The surface this binder covered was the exposed edge of a β-strand, the hydrophobic side chains on either side of it, and a rim of polar and basic residues. It belongs to a DUF3107 domain-containing protein from Actinomycetota, and the binder was an 89-residue minibinder. None of these binders was made or assayed, so every structure and every effect on binding is a prediction.

Target sequence: MEVKIGVRSVHRELVVETELTAEQVEEELGKSLSTDRGIFTLTDVKGRKVLIPISSLGFIEIGEEEARPVGFGGTL

Starting binder: SNFGLDFDENKLTKEEIEYLGAVMVFYVDEKNGRFMLKDLRKAKRNLKKLRRLFDKLIKEEDDFILRENAENVDIFIDYVDAEIKKALQ

Predicted complex (target, then binder):
Amino acid sequence: MEVKIGVRSVHRELVVETELTAEQVEEELGKSLSTDRGIFTLTDVKGRKVLIPISSLGFIEIGEEEARPVGFGGTL
Amino acid sequence: SNFGLDFDENKLTKEEIEYLGAVMVFYVDEKNGRFMLKDLRKAKRNLKKLRRLFDKLIKEEDDFILRENAENVDIFIDYVDAEIKKALQ
Repeated sequence: MEVKIGVRSVHRELVVETELTAEQVEEELGKSLSTDRGIFTLTDVKGRKVLIPISSLGFIEIGEEEARPVGFGGTL
Repeated sequence: SNFGLDFDENKLTKEEIEYLGAVMVFYVDEKNGRFMLKDLRKAKRNLKKLRRLFDKLIKEEDDFILRENAENVDIFIDYVDAEIKKALQ
């Protein structure tokens, strides 16, 4: 499943492919939002751990499982 | 494994510095859910370099976004220090 993350201070998207379901991603987001000075964490399919401070998080777009992205440009 | 912050501080643009302050990525060889101590120490050194770059940018042109990103780097330094403490136990 593809997760797109918008970063507040930069006009770039971070694209993360994960084995998590949409519900699991939402649960991870909820945990980070409940913590003072929280960090949203996500592990990609290659074993990389992505850490984004909540204060930097502009948006999260949770893609469809196994669906191919449509209209996706050349982002990270 | 790299923390993803291996950079030459003299060759970064302002946009690159701001990006590094907003997103932290590092590769994990997960054994028992812990990062390797050497990777954590490298990450801390690089985060401190980045923090100094933000100080220089703020001194040249102070604005709210730069201060916010500098604070995010401080948050990550605290995070890495906590992980180092765990790794030394």

In the starting model, the backbones of binder Met24, Phe26 and Val28 hydrogen-bonded to those of target Leu51, Lys49 and Gly47. The binder's first helix lay against the target loop around Val10 and Arg12, while its third helix covered target Ile39, Leu51 and Pro53. Each design was made from, and compared with, the best one so far, called the reference. At first that was the starting binder.

Met36→Ser was predicted to be harmless, and the reference stayed as it was. This binder loop position had no lasting contact with the target as either methionine or serine, so trading a long hydrophobic side chain for a small polar one took nothing obvious from the interface.

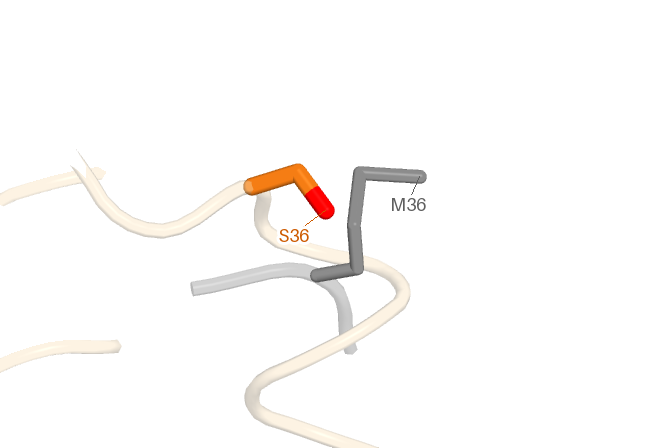
Met36→Ser, with the old side chain in gray and the new one in orange; target residues, blue in the close-ups, are too distant to appear here. In every panel, a dashed line is a polar contact in that particular model; only those that persist from model to model count as bonds in the text.

With Ala22→Gln, in the first helix, computed binding stayed about level, and the change was not kept. The alanine only grazed target Val7, Ser9, Ile52 and Pro53. The glutamine design could not be placed reliably on the target, which left it unclear how the longer side chain was accommodated.

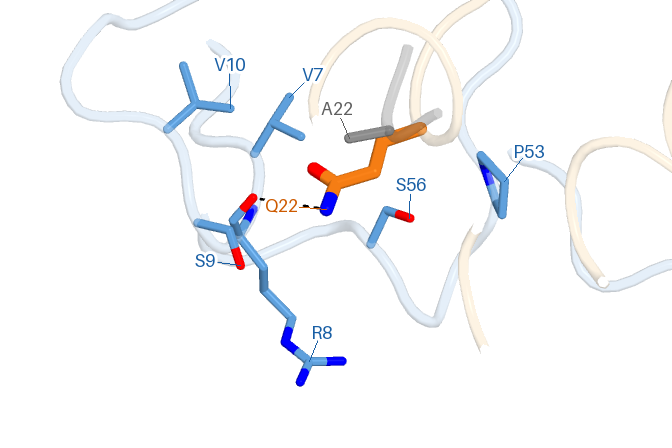
Ala22→Gln beside target Val7, Arg8, Ser9, Val10, Pro53 and Ser56.

Phe26→Arg scored about the same as the reference and was set aside. On the binder's strand, the phenylalanine had paired its backbone with target Lys49 and rested against Leu51. Replacing a ring with a charged chain is chemically drastic, so the tie hinted that phenylalanine added little here, though there was no dependable model of the arginine complex to check this against.

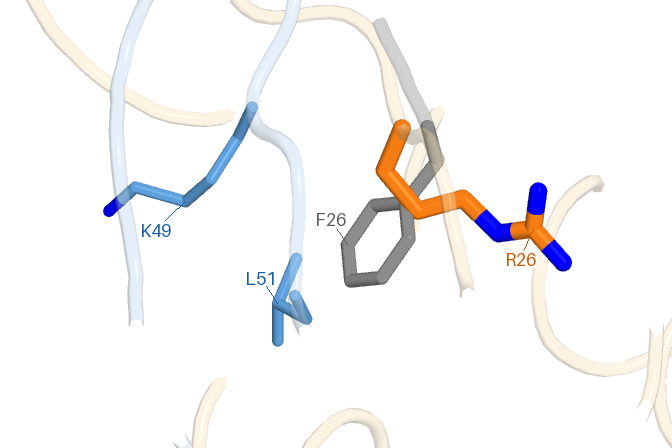
Phe26→Arg with target Lys49 and Leu51.

Met24→Val, on the same strand, was expected to leave affinity about unchanged and was not adopted. Valine kept the backbone hydrogen bond to target Leu51 but lost the methionine's packing against that residue. The shorter side chain presumably lacked the reach, and that packing seemed to be worth little.

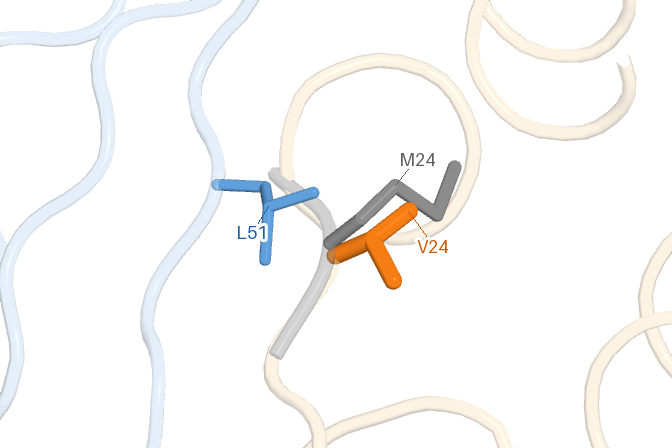
Met24→Val next to target Leu51.

Met24→Ile also came out as neutral in the predictions. Isoleucine only brushed target Leu51, where methionine had both packed and hydrogen-bonded, and binder Asn69 lost its hydrogen bond to target Ser9. The contacts did not explain why these losses cost so little. Methionine stayed, although both branched hydrophobic alternatives were tolerated.

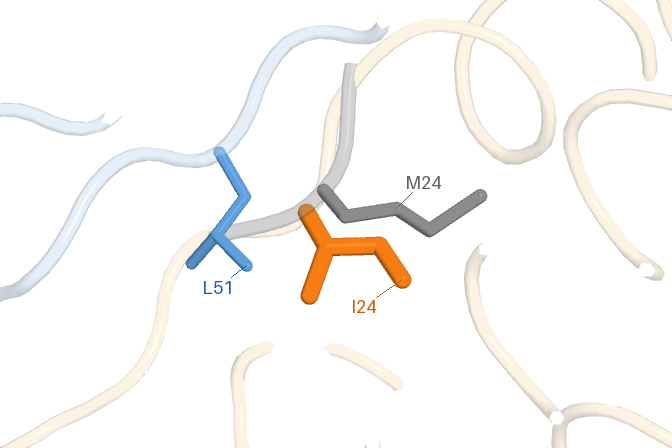
Met24→Ile next to target Leu51.

In the third helix, Glu71→Trp made no real difference to computed binding and was passed over. Neither the glutamate nor the tryptophan held a steady contact with the target. A large hydrophobic side chain generally needs a surface to bury itself against, and this one apparently found none.

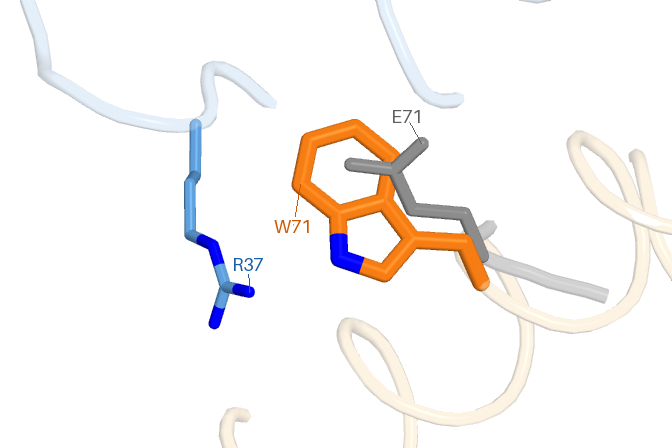
Glu71→Trp near target Arg37.

Glu71→Asn likewise scored level with the reference, so glutamate remained. The asparagine came just within reach of target Arg37, which the glutamate had not engaged. With acidic, aromatic and small polar residues all faring alike, the position looked peripheral to the interface.

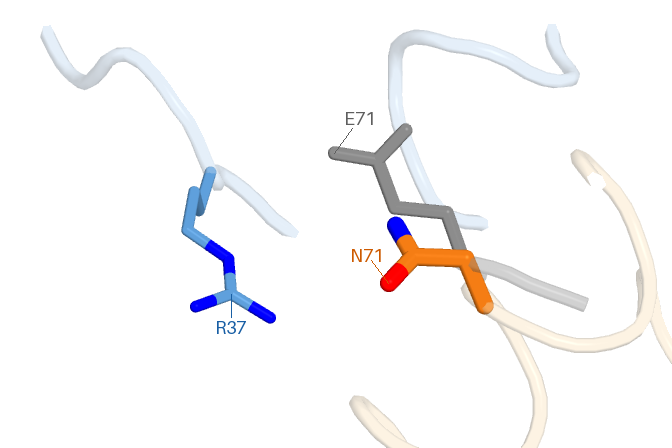
Glu71→Asn near target Arg37.

Phe76→Asp was predicted to be harmful and was dropped. From the third helix, the phenylalanine had covered a hydrophobic patch formed by target Ile39, Leu51 and Pro53. The aspartate design gave no trustworthy bound structure, but a likely reason for the loss was that a short, charged side chain could not replace that packing and would be costly to bury.

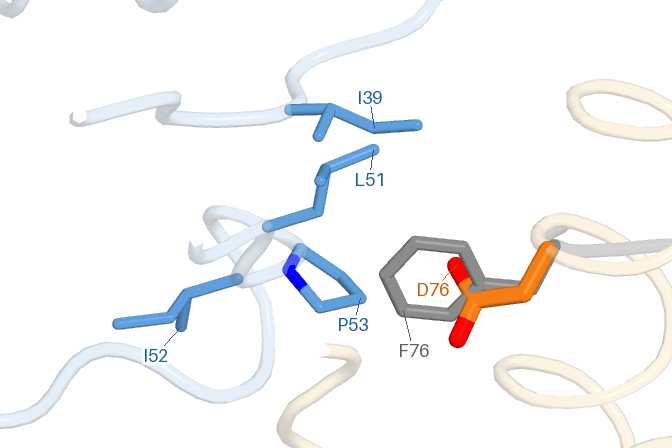
Phe76→Asp with target Ile39, Leu51, Ile52 and Pro53.

Phe26→Leu sent computed binding sharply up, and this design became the reference. Leucine made the same backbone hydrogen bond to target Lys49 and packed against the same Leu51, while binder Asn69 lost its bond to target Ser9. The contacts alone therefore did not account for the gain. Possibly a compact aliphatic side chain fitted between the binder's strand and the target better than either a rigid ring or a long, charged arginine.

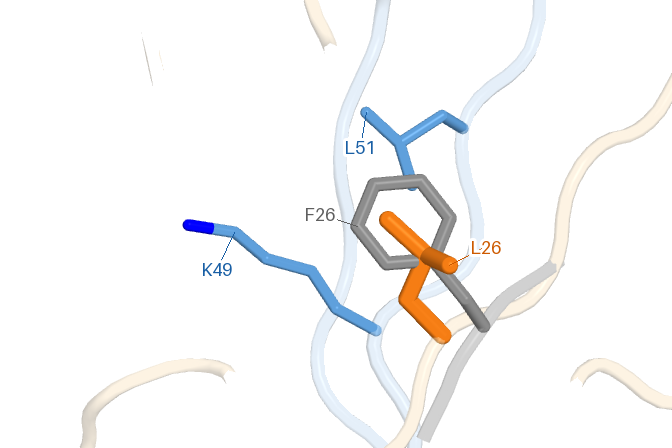
Phe26→Leu with target Lys49 and Leu51.

Ala22→Gln, now made alongside binder Leu26, scored below the reference and was discarded. Alanine had sat lightly against target Val7, Leu51, Ile52, Pro53 and Ser56, whereas glutamine pressed on Val7 and Ser56. Closer contact need not be favorable when it puts a polar amide into a confined, largely hydrophobic space. Because the same change had been neutral alongside Phe26, the extra bulk may have mattered only once the neighboring strand fitted well.

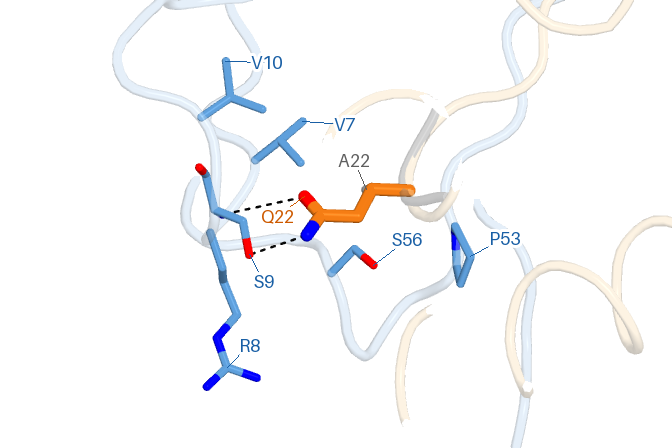
Ala22→Gln among target Val7, Arg8, Ser9, Val10, Pro53 and Ser56.

Phe35→Arg, in a binder loop, was expected to reduce affinity and was not kept. The phenylalanine had leaned on target Lys49, and the arginine found no steady partner. Binder Val28 also lost its backbone hydrogen bond to target Gly47, although binder Tyr27 gained packing there. A positive charge near the target's lysine may have been unwelcome, or the change may have unsettled the end of the strand pairing.

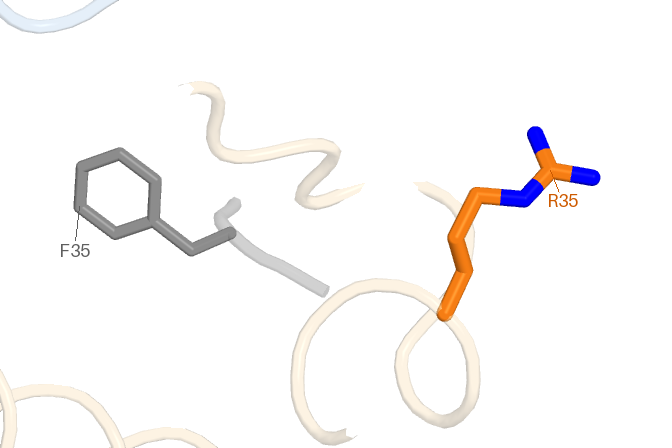
Phe35→Arg, with the old binder overlaid on the new pose and no target residue near enough to show.

Tyr79→Phe was harmless by prediction, leaving the reference in place. Either ring at this third-helix position lay against target Ile39 and Leu51, which suggested that the hydroxyl was dispensable. Elsewhere, binder Val28 picked up packing against target Lys49 and binder Asn69 regained its bond to target Ser9, without a clear benefit.

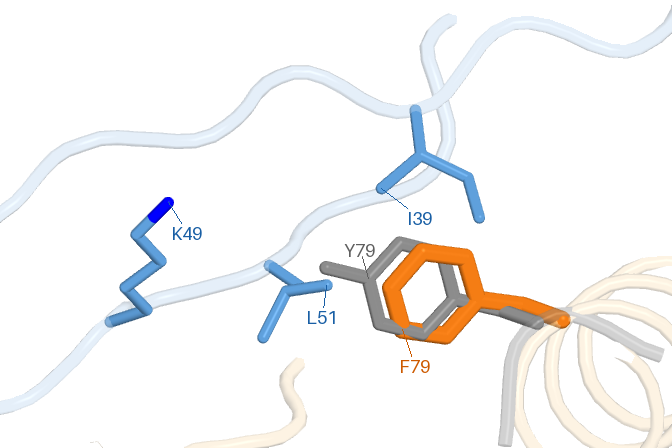
Tyr79→Phe with target Ile39, Lys49 and Leu51.

With Glu15→Gln, computed binding hardly moved, and glutamate was retained. This first-helix residue had formed a salt bridge with target Arg12 in the starting model, but in the current reference it merely skimmed target Val10, as did the glutamine. With no ion pair to break, removing the charge plausibly cost little.

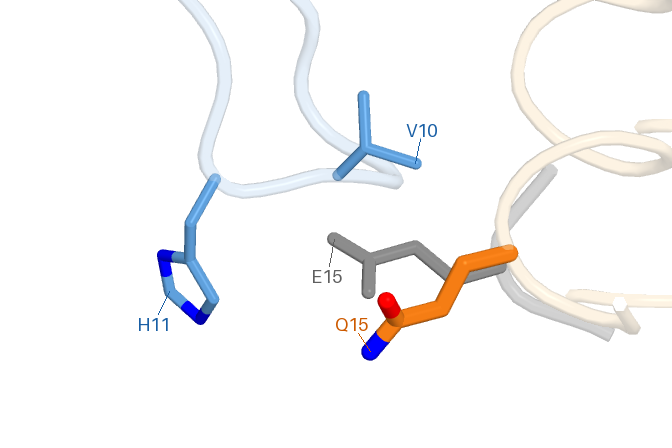
Glu15→Gln near target Val10 and His11.

Leu26→Tyr scored far below the reference, so leucine stayed on the binder's strand. Tyrosine preserved both the backbone hydrogen bond to target Lys49 and the packing against Leu51, leaving the drop unexplained by the contacts. Since phenylalanine had also fared much worse than leucine, the space beside target Leu51 was probably a poor match for a broad, flat ring.

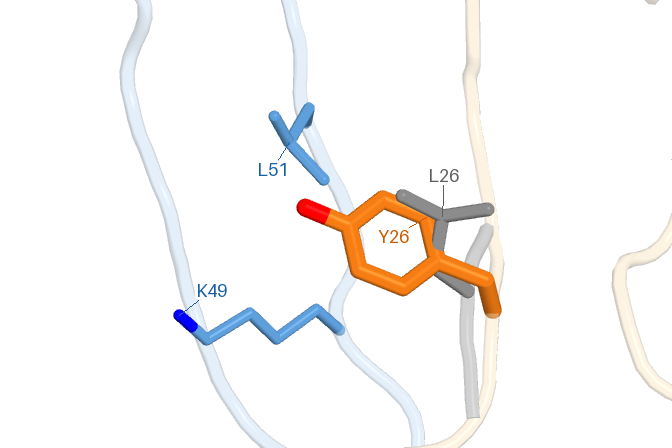
Leu26→Tyr with target Lys49 and Leu51.

Asn72→Asp, in the third helix, scored on a par with the reference and was not carried forward. Both side chains packed against target Pro53 and hydrogen-bonded to Ser55 and Ser56. Aspartate is nearly the same shape as asparagine and can also accept hydrogen bonds from serine, which probably made the two interchangeable.

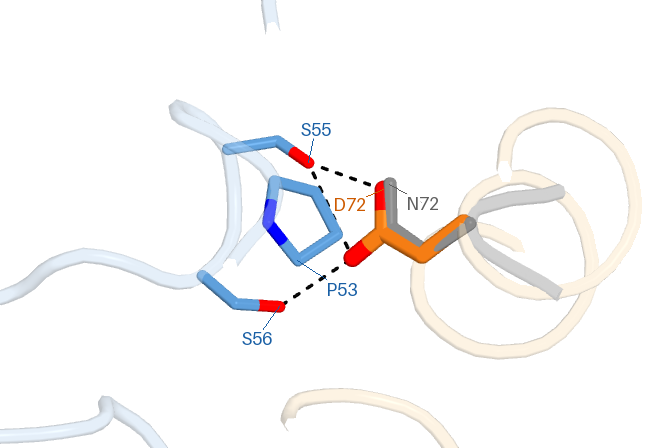
Asn72→Asp with target Pro53, Ser55 and Ser56.

Glu18→Ile was predicted to be helpful, and it joined Leu26 in a new reference. The glutamate, on the first helix, had made only glancing contact with target Ser9 and Val10, while isoleucine settled against Val10. A valine side chain offers nothing to a carboxylate but suits another branched hydrocarbon, so the gain probably came from burying this hydrophobic spot on the target loop.

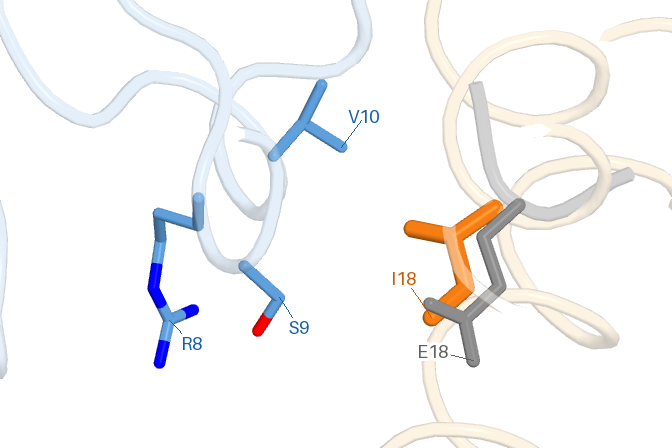
Glu18→Ile beside target Arg8, Ser9 and Val10.

Phe3→Tyr was expected to enhance affinity greatly, and the design became the reference, with Ile18 and Leu26 retained. The phenylalanine, in the binder's N-terminal loop, had no stable hold on the target. Tyrosine nestled against target Leu14, Val16, Arg48 and Val50 and hydrogen-bonded to Asp44. Binder Ser1 also gained a backbone hydrogen bond to target Arg48, while a salt bridge between binder Glu68 and target Arg8 was lost. Since the two rings differ only by a hydroxyl, the bond to Asp44 likely anchored the side chain on this largely hydrophobic patch and brought the terminus with it.

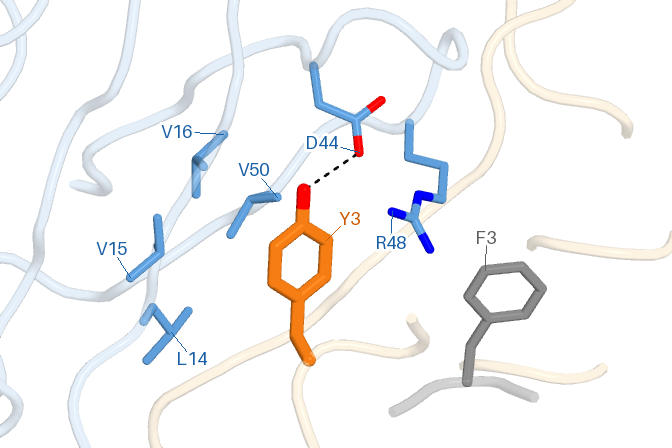
Phe3→Tyr, with the old binder overlaid on the new pose, among target Leu14, Val15, Val16, Asp44, Arg48 and Val50.

Phe35→Pro left computed binding about where it was, and phenylalanine stayed. Proline gave up the packing against target Lys49, binder Val28 gained packing against target Gly47, and binder Glu15 lost a hydrogen bond to the backbone of target His11. As the ring could be spared here, the earlier penalty probably owed more to introducing arginine than to removing phenylalanine, though the two changes were made on different references.

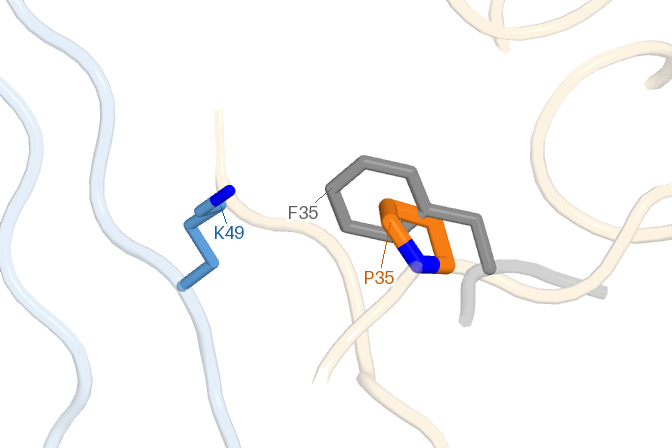
Phe35→Pro near target Lys49.

Val28→Ile, just past the binder's strand, was predicted to be harmless and was not adopted. Both residues hydrogen-bonded through the backbone to target Gly47 and lay against Lys49. The extra carbon apparently had room but reached nothing new.

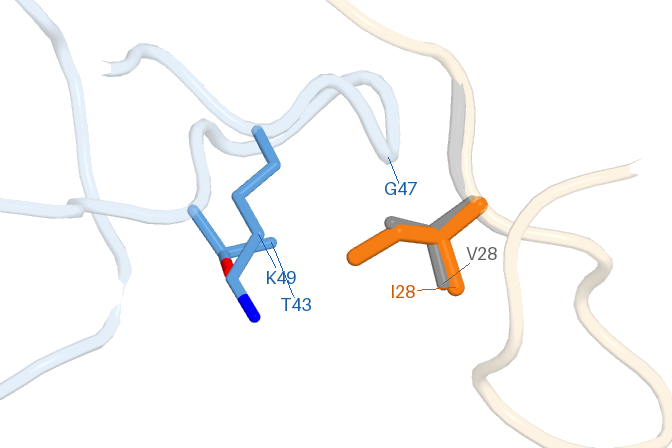
Val28→Ile with target Thr43, Gly47 and Lys49.

The best design overall was Phe3→Tyr/Glu18→Ile/Phe26→Leu, which scored far above the starting binder in predicted binding and had a confidently modelled interface.

Its sequence: SNYGLDFDENKLTKEEIIYLGAVMVLYVDEKNGRFMLKDLRKAKRNLKKLRRLFDKLIKEEDDFILRENAENVDIFIDYVDAEIKKALQ

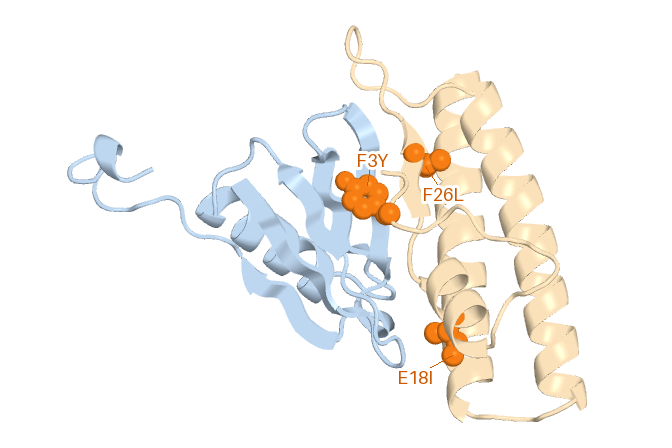
The whole final complex, with the target in pale blue, the binder in pale orange and the side chains of Phe3→Tyr/Glu18→Ile/Phe26→Leu as orange spheres.

Taken together, the predictions favored a binder that paired its backbone with the target's Gly47 to Leu51 edge and covered the hydrophobic surface on both sides. The strongest preferences were for leucine at binder position 26, against target Leu51, and tyrosine at position 3, where a ring could cover target Leu14, Val16 and Val50 while bonding to Asp44. A branched hydrophobic residue at position 18 suited target Val10. In the third helix, aromatic rings at 76 and 79 covered target Ile39 and Leu51, and either asparagine or aspartate at 72 met target Ser55 and Ser56. Binder positions 15, 24, 28, 36 and 71 tolerated the alternatives tried.

The predictions argued against phenylalanine, tyrosine or arginine in place of binder Leu26, aspartate in place of Phe76, and arginine at position 35 near target Lys49. With Leu26 present, they also favored keeping a small alanine at position 22 over a longer, polar glutamine.